Scientist: The target is a YiiD C-terminal domain-containing protein from Devosia, possibly just one domain of it: MTPEALTQYLHTTIPLSRAMEVSAVRASASNLVLKAPLLPNINMHGTLFGGSGSTLCLLAAWSAVHLRLERYQFEAELVIHTSQMEYIAPAREAISAHSAIDDGPWVRTATMLSKRGRGRITVSAQLFSGDALAARFVGEFVATTYERLRNDQ

The starting binder is an antibody Fv, numbered sequentially along each chain: VH: QVQLQESGPGLVKPSETLSLTCTVSGGSISDYFLSWIRQPPGKGLEWIGYINVTIGKDYNPSLKSRVTISVDTAKNQFSLNLNSVTAADTAVYYCARERVISRKFSDRDSYLDVWGQGTPVTVSS VL: DIVMTQSPLSLPVTPGEPASMSCRSSQSFDKFDDFNYVDWYLQKPGQSPQLLIYLISSRASGVSDRFSGSGSGTNFTLKISRVEAEDVGVYYCMQLDDKAYTFGPGTKVDIK

Which site does it face?

Colleague: A mostly helical, positively charged surface that includes target R108, T111, S114, K115, R116 and R148. Structures and outcomes alike are computed rather than measured, with each effect resting on a model's assessment of the predicted interface. Each variant is compared with the template, the best design so far.

Scientist: What does light K99T do in CDR-L3?

Colleague: It is predicted to bind more tightly and becomes the template. Threonine keeps the lysine's contact with target R108 and adds target T111. Removing a positive charge beside an arginine plausibly helps, although salt bridges also rearrange in CDR-L1.

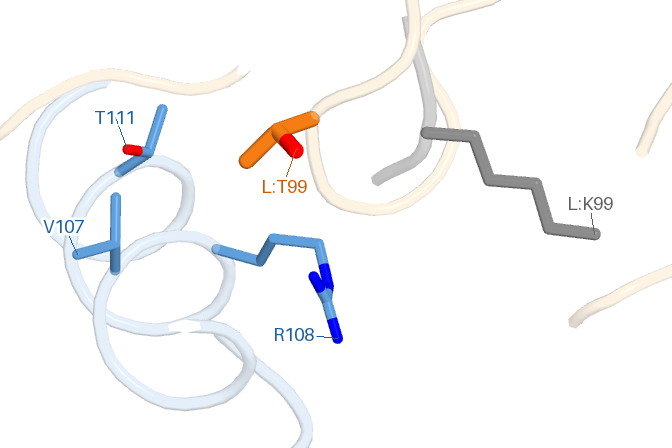
Light K99T beside target V107, R108 and T111, with the old side chain gray, the new one orange and target residues blue. Only one of the repeated predictions is pictured each time, with dashes for its possible hydrogen bonds; only those that persist from model to model count as bonds in the text.

Scientist: And heavy R108K, in CDR-H3?

Colleague: Predicted binding is about the same, so the template stays. Both side chains only graze target K115 and R116, and lysine also brushes target E147. The charge is conserved and the contacts remain marginal.

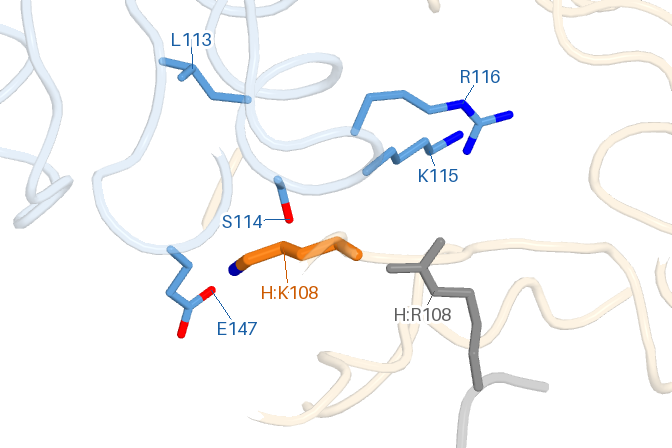
Heavy R108K near target L113, S114, K115, R116 and E147, with the old binder laid onto the new pose.

Scientist: What about heavy T54I in CDR-H2 with heavy F105N in CDR-H3?

Colleague: The pair is computed to be neutral and is not kept. Heavy position 54 skims target Y72 either way, while asparagine gives up the phenylalanine's faint contact with target N151.

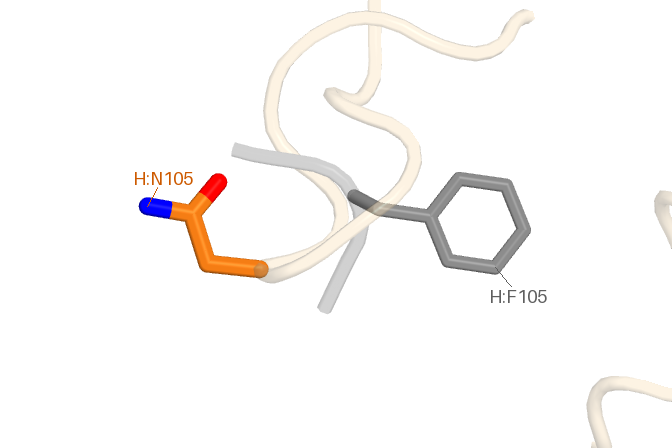
Heavy F105N, with no target residue close enough to be drawn.

Scientist: How does heavy I101M in CDR-H3 fare with light F32T in CDR-L1?

Colleague: Predicted binding is weaker, so both are dropped. Where isoleucine hardly reaches target S114, methionine makes a backbone-to-backbone hydrogen bond with it and lies against target K115 and R116. But threonine loses the aromatic ring's contact with target H81. That loss may outweigh the gain, though neither mutation is isolated.

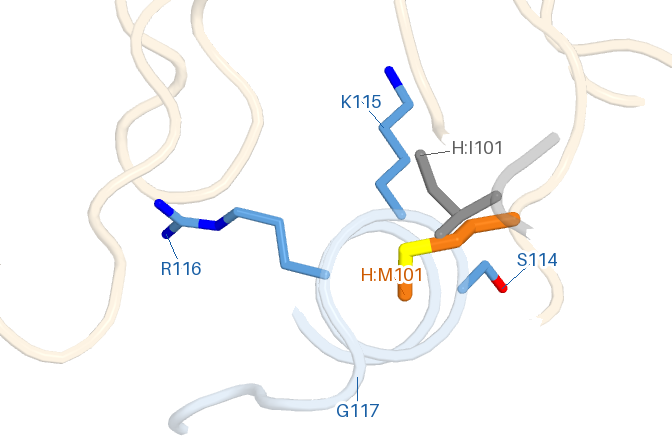
Heavy I101M with target S114, K115, R116 and G117.

Scientist: What happens with light L96F, in CDR-L3?

Colleague: The modelled interface holds level, and leucine stays. Phenylalanine retains the contact with target M112 and extends to target T111, so there seems to be room for a ring but little to gain from it.

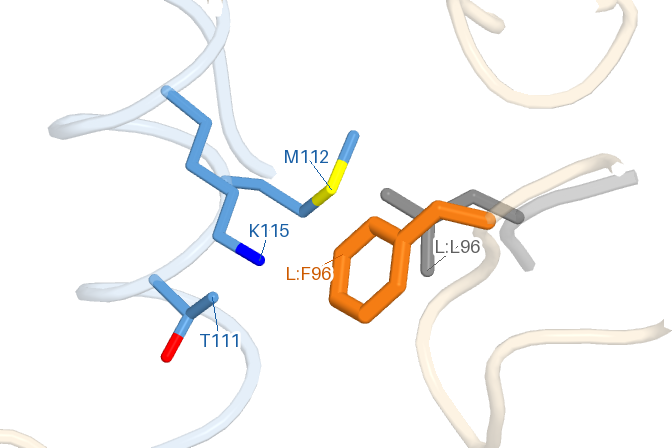
Light L96F with target T111, M112 and K115.

Scientist: And heavy E98L, in CDR-H3?

Colleague: That variant is far less likely to bind, by the model, and is discarded. Glutamate lies against target K115 and forms a salt bridge with it. With leucine, the antibody cannot be placed reliably. A likely reason is that the target lysine is left without its charge partner.

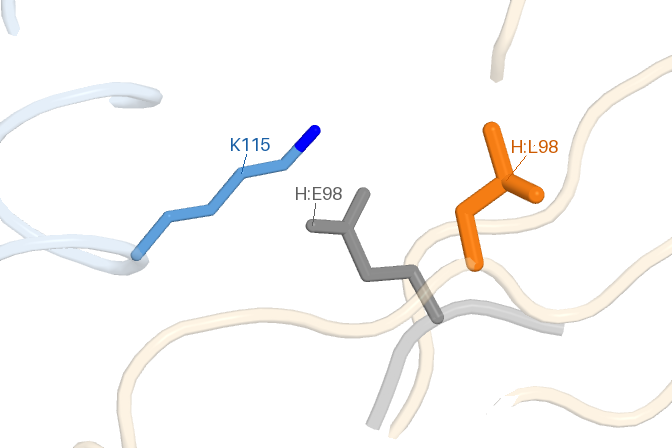
Heavy E98L near target K115, with the variant laid onto the earlier design's pose.

Scientist: What comes of heavy V100I and heavy Y111L, both in CDR-H3?

Colleague: Predicted binding is essentially unchanged, and neither is retained. Isoleucine rests on target S114 and K115, where the shorter valine only brushes S114. Heavy position 111 has no consistent target contact in either form. Extra packing need not mean a better design.

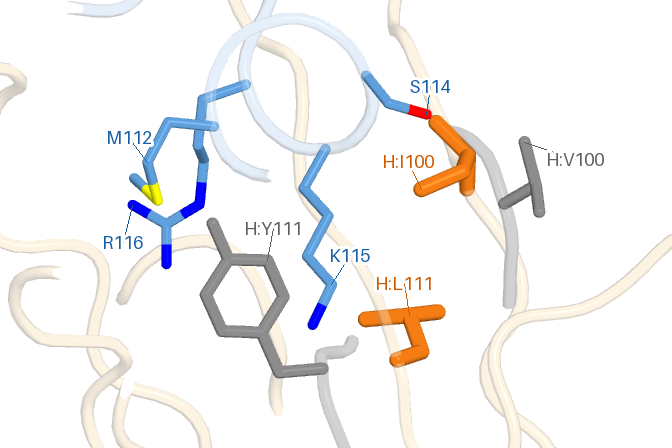
Heavy V100I and Y111L with target M112, S114, K115 and R116.

Scientist: What does heavy F105N do alone?

Colleague: The modelled interface improves, and this becomes the template. The contacts don't explain why: the faint touch on target N151 disappears, and light D34 loses salt bridges to target R118 and R148. The earlier neutral pairing suggests that heavy T54I offsets the benefit.

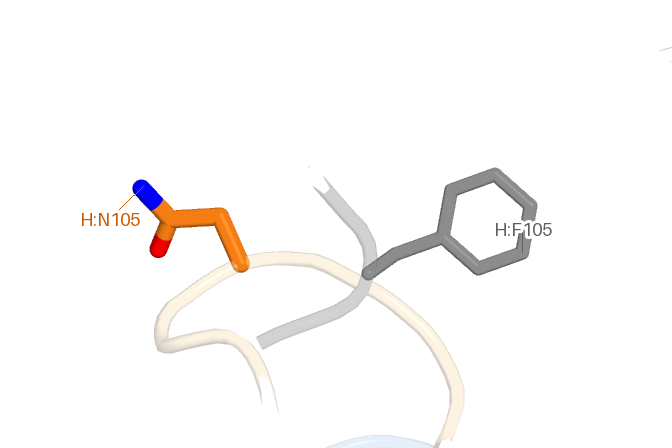
Heavy F105N, with the old binder laid onto the new pose and no target residue near enough to draw.

Scientist: How about heavy I55L in CDR-H2 with heavy R108P in CDR-H3?

Colleague: Together they are computed to be unfavorable, so the template stands. Leucine keeps target A110 but trades target F74 and T111 for Y72. In this template, heavy R108 sits against target K115 and R116 and forms a salt bridge with target E147, whereas proline keeps only R116. Altered branching, lost charge or a stiffer loop could each contribute.

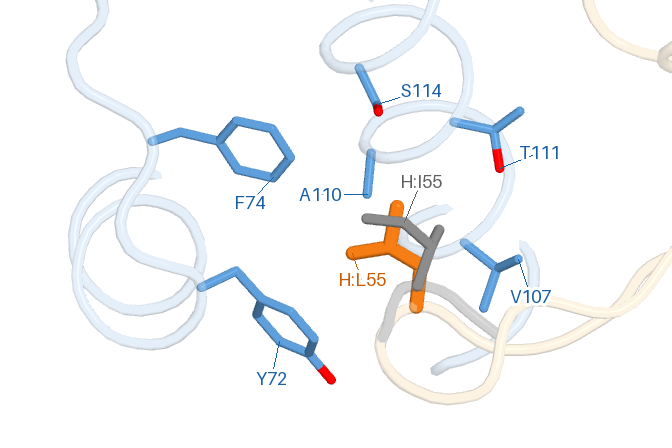
Heavy I55L with target Y72, F74, V107, A110, T111 and S114.

Scientist: And light K31P, in CDR-L1?

Colleague: It leaves predicted binding much as it is, and the variant is set aside. Neither lysine nor proline holds a lasting contact with the target.

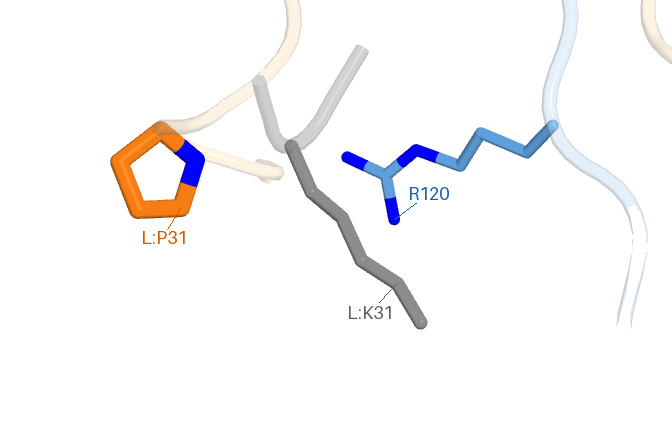
Light K31P near target R120.

Scientist: What about heavy K57I in CDR-H2 with light D33Y in CDR-L1?

Colleague: The computed effect is neutral, so neither carries forward. Heavy position 57 just skims target V107 either way. Tyrosine replaces the aspartate's salt bridge to target R148 with a backbone hydrogen bond, and leans on target M112 and R118. Light D34 picks up salt bridges to both arginines but nears the like-charged target D152, so gains and losses may cancel.

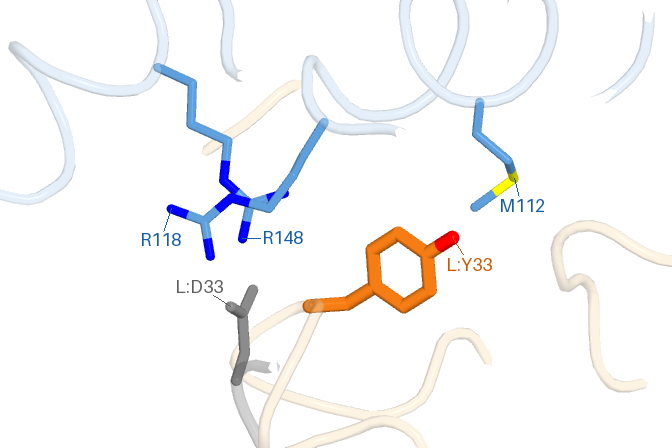
Light D33Y with target M112, R118 and R148.

Scientist: What does heavy I55F do in CDR-H2?

Colleague: It is predicted to bind far more weakly and is rejected. Isoleucine nestles against target F74, A110 and T111, while phenylalanine yields no dependable arrangement of the complex. The rigid ring is probably too bulky for that spot.

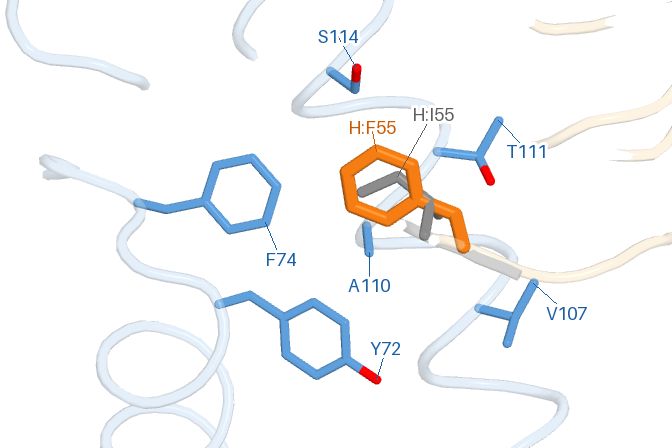
Heavy I55F with target Y72, F74, V107, A110, T111 and S114.

Scientist: And heavy F33Y, in CDR-H1?

Colleague: The modelled interface deteriorates, so phenylalanine stays. Both rings cover target T111, S114 and K115, and tyrosine even adds a hydrogen bond to T111. The contacts alone don't account for this, but burying the hydroxyl may cost more than its bond repays.

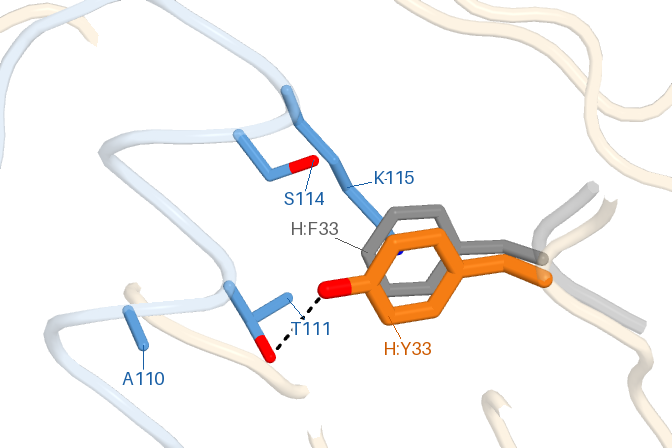
Heavy F33Y with target A110, T111, S114 and K115.

Scientist: How does light Y101T fare in CDR-L3?

Colleague: It is about as likely to bind, by the model, and is not adopted. Tyrosine's hydrogen bond to target K115 gives way to one from threonine to target R108, while light T99 loses its contact with that arginine. It looks like an even trade.

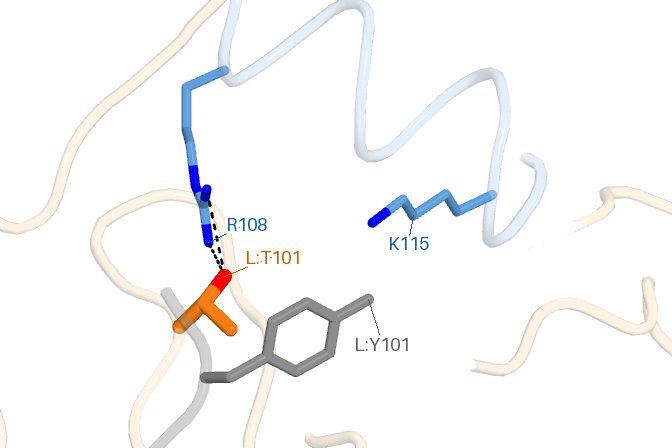
Light Y101T with target R108 and K115.

Scientist: What about heavy D109Y in CDR-H3 together with light K31P?

Colleague: Predicted binding is stronger, and both enter the template. Aspartate only grazes target K115, whereas tyrosine lies against target R116, and aromatic rings generally pair well with arginine. Light position 31 goes from no regular contact to brushing target R118. Since proline alone is neutral, tyrosine probably supplies the gain, though the two could cooperate.

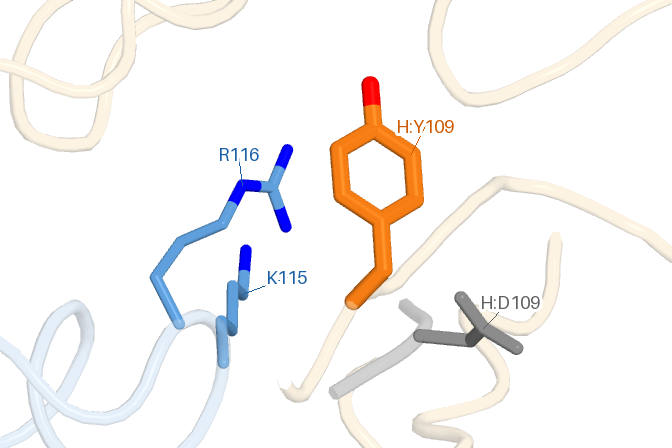
Heavy D109Y with target K115 and R116.

Scientist: And heavy F33R in CDR-H1 with heavy D58I in CDR-H2?

Colleague: That combination is computed to be strongly unfavorable and is dropped. Arginine exchanges the ring's packing against target T111, S114 and K115 for a hydrogen bond to S114. Isoleucine touches target V107 and R108 but cannot keep the aspartate's salt bridge to the latter. Heavy Y50 also loses its hydrogen bond to target T111. Both mutations make the binder more positive against a basic surface, so either could be responsible.

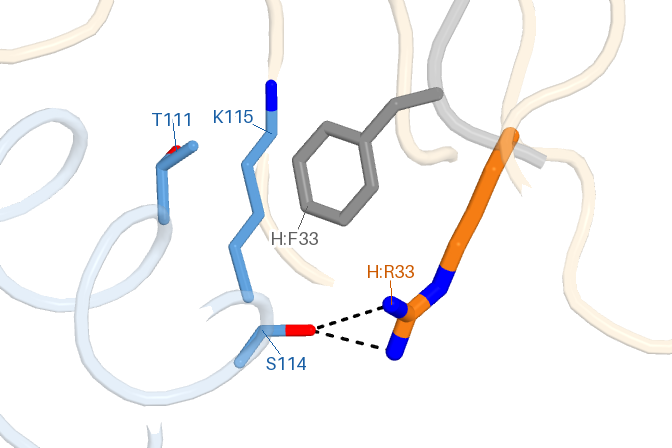
Heavy F33R with target T111, S114 and K115.

Scientist: Which design is best overall?

Colleague: The one carrying heavy F105N and D109Y with light K31P and K99T. It is predicted to bind far more tightly than the starting design, with moderate confidence in the modelled interface. Its sequence is: VH: QVQLQESGPGLVKPSETLSLTCTVSGGSISDYFLSWIRQPPGKGLEWIGYINVTIGKDYNPSLKSRVTISVDTAKNQFSLNLNSVTAADTAVYYCARERVISRKNSDRYSYLDVWGQGTPVTVSS VL: DIVMTQSPLSLPVTPGEPASMSCRSSQSFDPFDDFNYVDWYLQKPGQSPQLLIYLISSRASGVSDRFSGSGSGTNFTLKISRVEAEDVGVYYCMQLDDTAYTFGPGTKVDIK

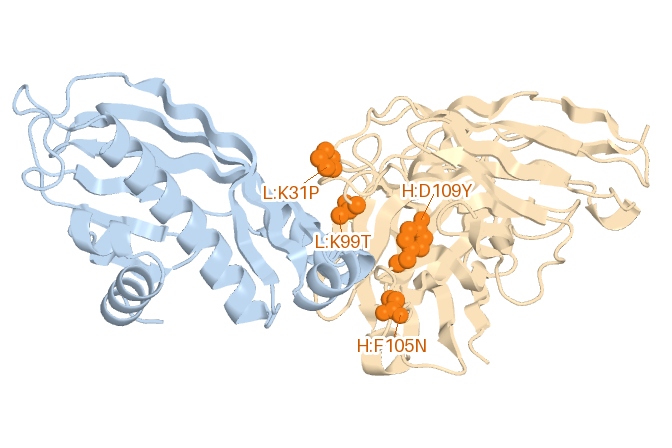
The whole final complex, with the target pale blue, the binder pale orange and side chains that differ from the start as orange spheres.

Scientist: So what does this target want from a binder?

Colleague: The predictions favor acidic partners for its basic residues, most clearly heavy E98 against target K115, and probably heavy D58 against target R108. Along the target helix from A110 to K115, they favor closely fitted nonpolar side chains: phenylalanine at heavy 33 and isoleucine at heavy 55. Aromatic rings at heavy 109, against target R116, and light 32, against target H81, also look useful, though that evidence comes from paired mutations.

Small, neutral polar residues are preferred at light 99, where threonine meets target R108 and T111, and at heavy 105, where asparagine's advantage is unexplained. The predictions argue against removing the charge partner of target K115, enlarging heavy 55, adding a hydroxyl at heavy 33, or bringing positive charge against that helix.